Reshaping a nanobody against peptidyl-tRNA hydrolase

The surface in question, on a peptidyl-tRNA hydrolase from Bacillales, takes in parts of two helices, a short strand and the neighbouring loops. It mixes charged side chains with small and nonpolar ones. Our binder is a 125-residue nanobody, numbered sequentially rather than by an antibody scheme.

The target sequence: MDIKQYLLVNKEVELSPGKLAVQTAHTAARFERAVAKGIYPPLFSTDSYEAWVSGEEKKIAVRASQKQMEKLEAEGWICVRDNGHTEVEAGTLTVVISPPLSPEELPGWLKRLQLYK

The starting nanobody: EVQLLESGGGLVQPGGSLRLSCAASGRTDSIYIMGWFRQAPGKGREFVATIRWSDGTTYYGDSVKGRFTISRDNSKNTAYLQMNSLRAEDTAVYYCAAFVLKRGPGGGYDFEFYWGQGTQVTVSS

In silico complex, binder last:
Amino acid sequence: MDIKQYLLVNKEVELSPGKLAVQTAHTAARFERAVAKGIYPPLFSTDSYEAWVSGEEKKIAVRASQKQMEKLEAEGWICVRDNGHTEVEAGTLTVVISPPLSPEELPGWLKRLQLYK
Amino acid sequence: EVQLLESGGGLVQPGGSLRLSCAASGRTDSIYIMGWFRQAPGKGREFVATIRWSDGTTYYGDSVKGRFTISRDNSKNTAYLQMNSLRAEDTAVYYCAAFVLKRGPGGGYDFEFYWGQGTQVTVSS
């Protein structure tokens, strides 16, 4: 059906568009490398992943709090931390990525997050 | 390179207890989080419990909260999972994990997982 991969962007951190683009690209690449190594993060479904890859590989960016993202990191979700050279402190969580999720697999808390603009 | 040595699995009756251990060796100074995940056939690995190495902050999956306790011994680079009040649904292969932050080429931190070989926990009458 309509399967999307979610990019959770830290709403408490200001990132320039270029930094955000790089951070999301890094996170997506890490997700694919993990799957290739048989390391499946929470909520991963092989059926949903294969359906998603065969389609448009849709991704959607949403806003998440620092506290939520730290919890997801501890739960084994794939994520990226920034080194803090500019406006962001060293080791600050910037992006967390989900596996591709069908509407039935989408947790209610994730469905309720606001779109990133 | 981090190597993980797991121990403590086995067969136990419902209501019983087991203690899992996971000793890390190699480049252990870069370990950020250690813990356990478990896996049923055909599913992704389910989060069980993790502990942040720097300050001992613990995180638990909803299905194990109140029954399992994760702890650490920094001097031995070892995490422990005390599993009490075991139930049939706890039957799984339990994988020790170490989460390592490494500096990446893009100026951020790469987040890498190291996994043990897994140990079977079977809860059966």

Every structure and binding verdict here comes from computation, and none from measurement. Each design adds one binder mutation to the parent sequence, meaning the best so far. The starting nanobody has no reliably modelled position on the target.

1. The variant with tyrosine 59 to leucine, in CDR2, is predicted to lose binding strength against the parent sequence. Leucine removes an aromatic ring and a hydroxyl, but neither version docks convincingly, so contacts cannot explain the loss. Tyrosine stays.

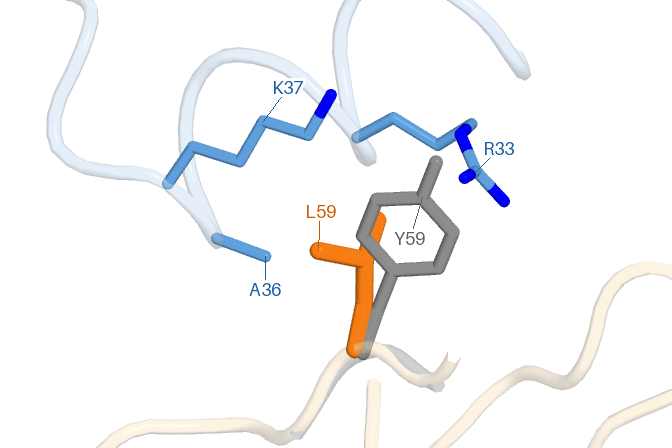
Tyrosine 59 to leucine near target Arg33, Ala36 and Lys37, with the old binder laid onto the new pose, the old side chain gray, the new one orange and target residues blue. The close-ups each come from a single predicted structure, whose polar contacts are dashed; only those that persist from model to model count as bonds in the text.

2. I'd call glycine 107 to serine, in CDR3, neutral for predicted binding. Serine adds a small polar group and restricts the backbone a little, yet the nanobody's placement remains uncertain. The parent sequence is unchanged.

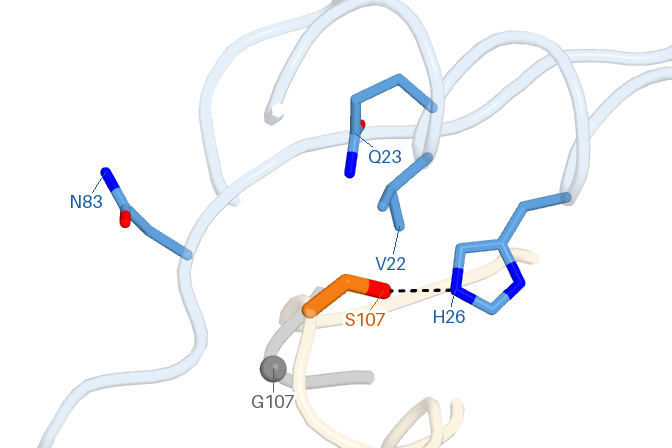
Glycine 107 to serine, with target Val22, Gln23, His26 and Asn83.

3. With tyrosine 32 to arginine, in CDR1, the modelled interaction is disfavoured. A long, positively charged side chain replaces the ring, but without a trustworthy pose I can't assign a cause. The mutation is dropped.

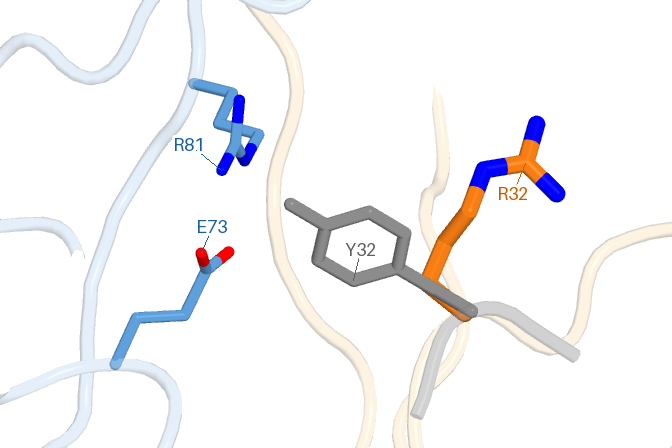
Tyrosine 32 to arginine, with target Glu73 and Arg81.

4. Where threonine 50 becomes glutamate, in CDR2, predicted affinity slips. This puts a larger, charged residue in place of a compact neutral one, though again there are no dependable contacts to interpret. Threonine remains.

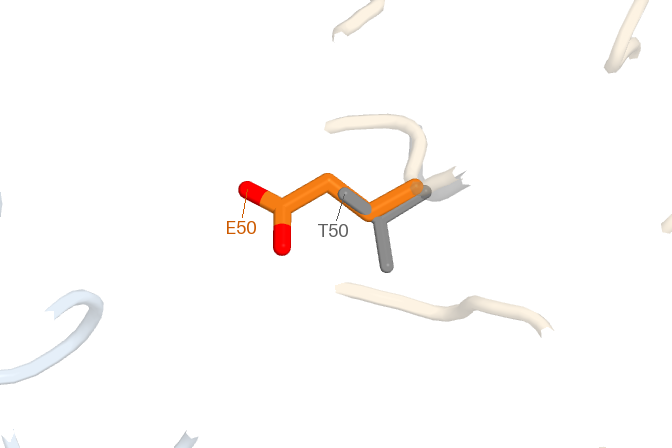
Threonine 50 to glutamate, with the old binder laid onto the new pose and no target residue close enough to draw.

5. In the presence of glycine 108 to aspartate, in CDR3, computed binding appears unaffected. The added negative charge leaves the docking unresolved, and the starting nanobody is still the parent sequence.

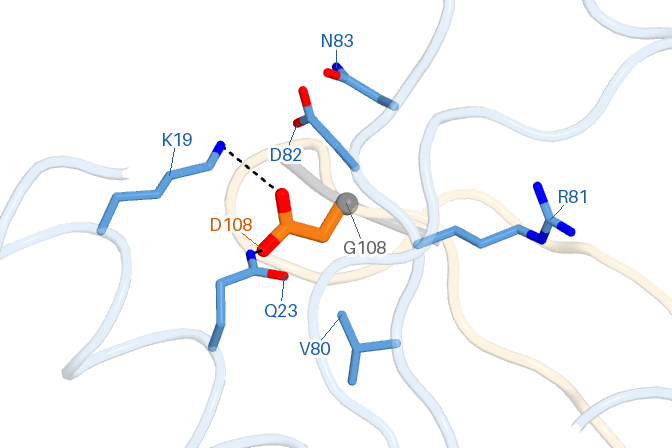
Glycine 108 to aspartate, with target Lys19, Gln23, Val80, Arg81, Asp82 and Asn83.

6. The variant with phenylalanine 111 to leucine, in CDR3, gains a great deal of predicted strength. A credible pose emerges, with the backbone of Leu111 hydrogen bonding to the target's Arg30 while the residue rests against the target's Glu73. Perhaps the rigid phenyl ring is too bulky to let the loop settle here. This design becomes the parent sequence.

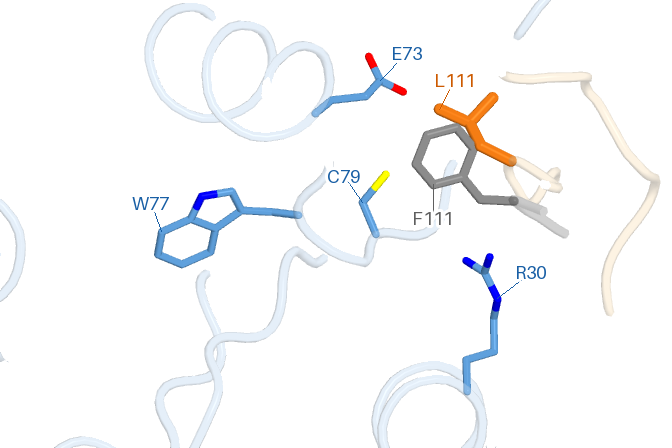
Phenylalanine 111 to leucine, with target Arg30, Glu73, Trp77 and Cys79.

7. I'd call arginine 52 to phenylalanine, in CDR2, a loser for predicted binding. Arginine forms a salt bridge with the target's Glu70. Phenylalanine instead leans on the target's Ala74, while the binder's Ile33 and Phe99 lose touch with that alanine. The new nonpolar contact seems a poor trade for the charge pair, and arginine stays.

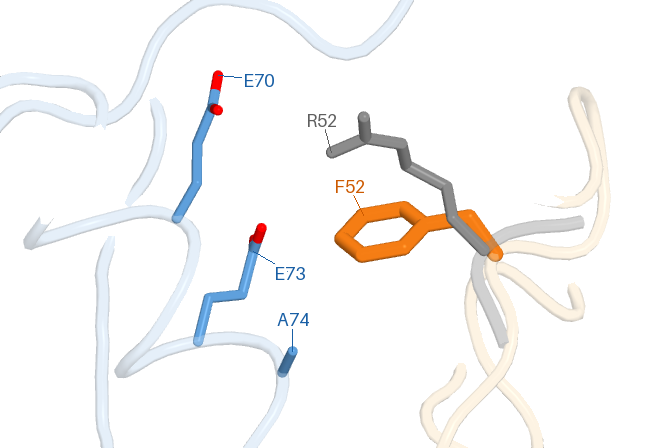
Arginine 52 to phenylalanine, with target Glu70, Glu73 and Ala74.

8. With tyrosine 59 to asparagine, the modelled interaction is strongly disfavoured. In the parent sequence, tyrosine lies against the target's Lys71 and Ala74; with asparagine, the complex no longer has a reliable pose. A broad ring can probably cover lysine's carbon chain and alanine's methyl group in a way that a short amide cannot. Leucine's earlier loss fits a preference for the ring, which is retained.

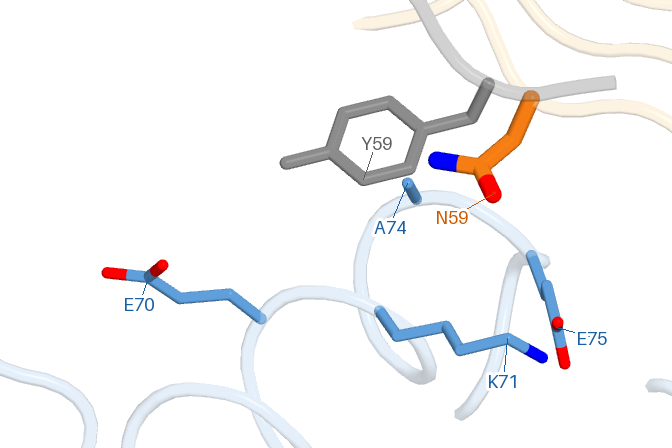
Tyrosine 59 to asparagine, with target Glu70, Lys71, Ala74 and Glu75.

9. Where tyrosine 32 becomes histidine, predicted affinity climbs. Tyrosine hydrogen bonds to the target's Arg81 and touches both it and Ala90. Histidine gives up that packing but hydrogen bonds to both Glu73 and Arg81 on the target. Elsewhere, binder Leu111 gains contact with target Cys79, and binder Phe113 leaves target Gly76. A compact ring that can donate and accept hydrogen bonds may suit these oppositely charged neighbours better than tyrosine or the arginine tried earlier. Histidine joins the parent sequence.

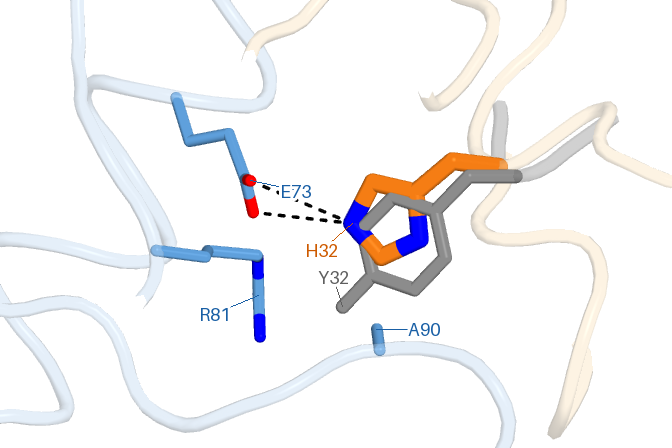
Tyrosine 32 to histidine, with target Glu73, Arg81 and Ala90.

10. In the presence of arginine 52 to histidine, computed binding appears diminished. The salt bridge to the target's Glu70 disappears, and histidine finds no lasting contact to replace it. Like phenylalanine, it lacks arginine's reach and dependable positive charge, which likely explains both losses. Arginine is kept.

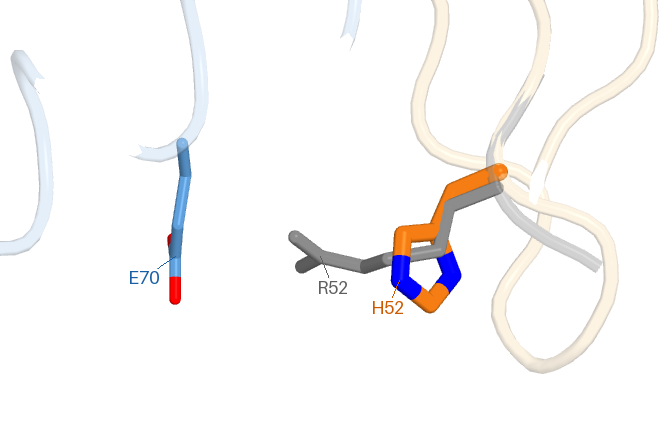
Arginine 52 to histidine, with target Glu70.

11. The variant with leucine 111 to asparagine gains predicted strength over the parent sequence. It gives up leucine's packing on the target's Glu73 but keeps the Cys79 contact and the backbone hydrogen bond to Arg30. It adds hydrogen bonds to the target's Arg30 and to the backbone of Trp77 and Cys79, so the small amide seems to satisfy polar groups that leucine cannot. Meanwhile, binder His32 packs against target Glu73 and loses its bond to Arg81, and binder Phe113 returns to target Gly76. Asparagine is carried forward.

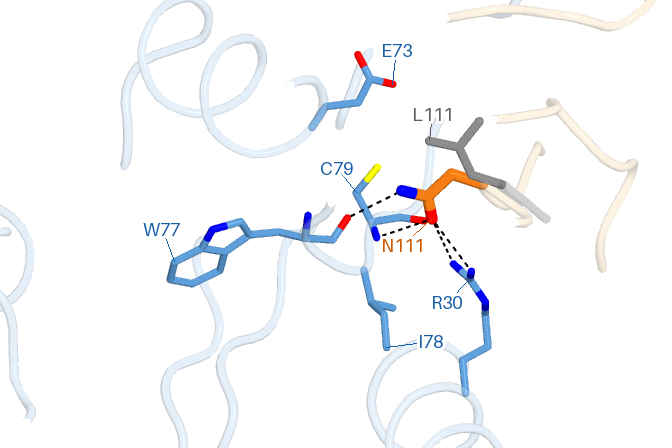
Leucine 111 to asparagine, with target Arg30, Glu73, Trp77, Ile78 and Cys79.

12. I'd call glycine 108 to glutamate neutral for predicted binding. Glycine only grazes the target's Arg81, Asp82 and Asn83, whereas glutamate hydrogen bonds to the target's His26 and sits against it and Val80. Binder Thr50 also picks up packing with target Ala74. The contacts don't explain why these additions bring no gain, though aspartate was neutral here too. Glycine stays.

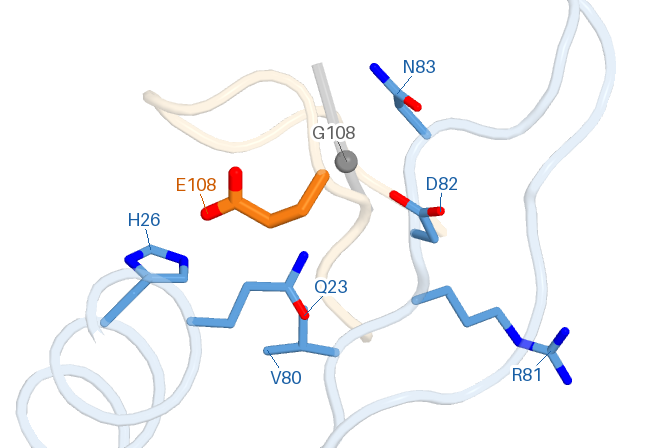
Glycine 108 to glutamate, with target His26, Val80, Arg81, Asp82 and Asn83.

13. With asparagine 111 to methionine, the modelled interaction is disfavoured. Methionine behaves much like leucine, keeping the backbone bond to the target's Arg30 and touching Glu73 and Cys79, but forfeiting asparagine's other hydrogen bonds. Binder His32 also stops packing against target Glu73, and binder Tyr109 moves from target Ala90 to Gly91. This supports the idea that the amide matters, and asparagine remains.

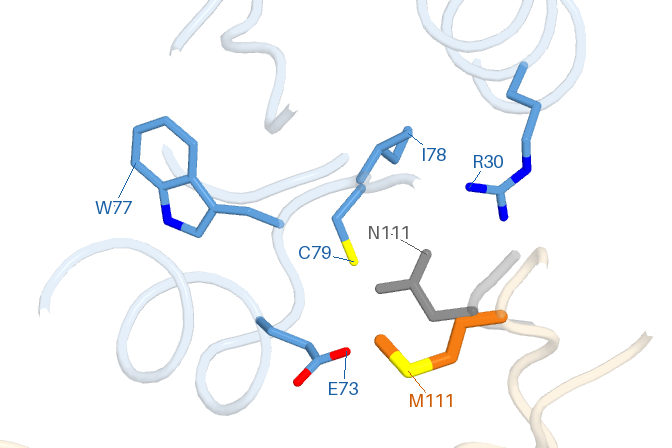
Asparagine 111 to methionine, with target Arg30, Glu73, Trp77, Ile78 and Cys79.

14. Where phenylalanine 113 becomes serine, in CDR3, predicted affinity is preserved. The ring's contact with the target's Gly76 goes, serine makes no consistent contact, and binder Phe99 slips off target Ala74. These contacts apparently contribute little. With nothing gained, the parent sequence stands.

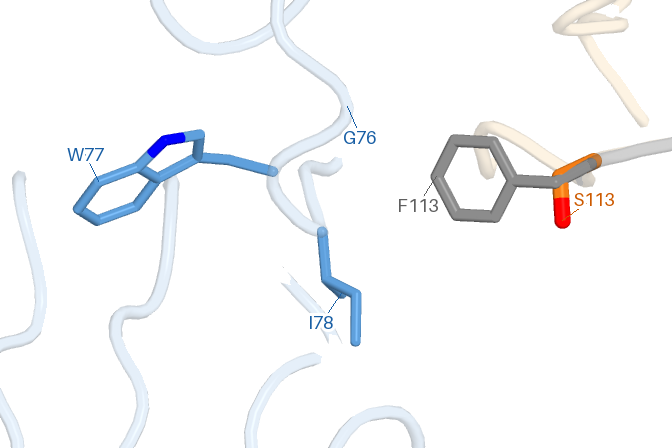
Phenylalanine 113 to serine, with target Gly76, Trp77 and Ile78.

15. In the presence of tyrosine 109 to proline, in CDR3, computed binding appears sharply diminished. Tyrosine makes a backbone-to-backbone hydrogen bond with the target's Arg81 and touches Ala90; proline merely rests against Arg81 and Asp82. The pose shifts, and binder His32, Phe99 and Pro105 lose their packing on target Glu73, Ala74 and His26, respectively. New contacts, including a hydrogen bond from binder His32 to target Arg81, do not compensate. Proline has no backbone NH and constrains the loop, either of which could break the pairing. It is discarded.

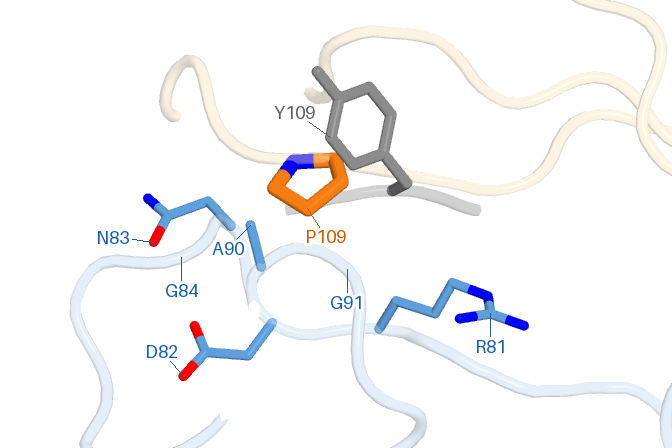
Tyrosine 109 to proline, with target Arg81, Asp82, Asn83 and Ala90.

16. The variant with tyrosine 109 to phenylalanine keeps the predicted strength of the parent sequence. The backbone bond to the target's Arg81 survives, while the ring swaps target Ala90 for Asn83. Set beside proline, this suggests that the backbone pairing matters and the hydroxyl is dispensable. The parent sequence keeps tyrosine.

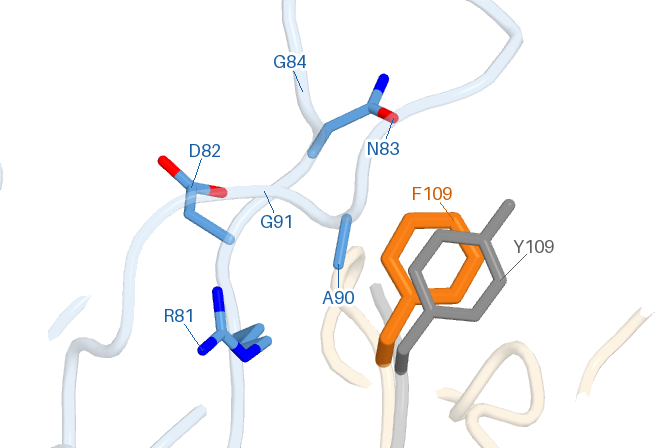
Tyrosine 109 to phenylalanine, with target Arg81, Asp82, Asn83 and Ala90.

The best design overall is number 11, carrying tyrosine 32 to histidine and phenylalanine 111 to asparagine, reached by way of leucine. It has a confidently modelled interface and is predicted to bind far better than the start.

The final nanobody: EVQLLESGGGLVQPGGSLRLSCAASGRTDSIHIMGWFRQAPGKGREFVATIRWSDGTTYYGDSVKGRFTISRDNSKNTAYLQMNSLRAEDTAVYYCAAFVLKRGPGGGYDNEFYWGQGTQVTVSS

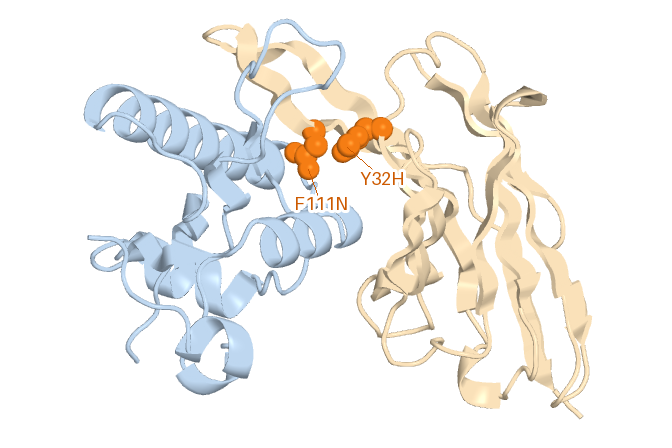
The whole final complex, with the target pale blue, the binder pale orange and side chains that differ from the start as orange spheres.

So what does this target want? The predictions favour a CDR3 hydrogen bonded along its strand: a small amide at binder position 111 for target Arg30 and the backbone of Trp77 and Cys79, and a residue at 109 whose backbone can pair with target Arg81. They also favour histidine at binder position 32 beside target Glu73, arginine at 52 for target Glu70, and tyrosine at 59 over target Lys71 and Ala74.

Other modelled contacts go untested by mutation, including binder Asp110's salt bridge with target Arg30 and the framework's Phe37 and Phe47 against target Glu75. Binder positions 107, 108 and 113 tolerate the substitutions tried, though 107 is tested only before a reliable pose exists.

The predictions argue against proline at binder position 109, nonpolar side chains at 111 (especially phenylalanine), removing the charge at 52 and shrinking the ring at 59. With less structural support, they also discourage arginine at 32 and glutamate at 50.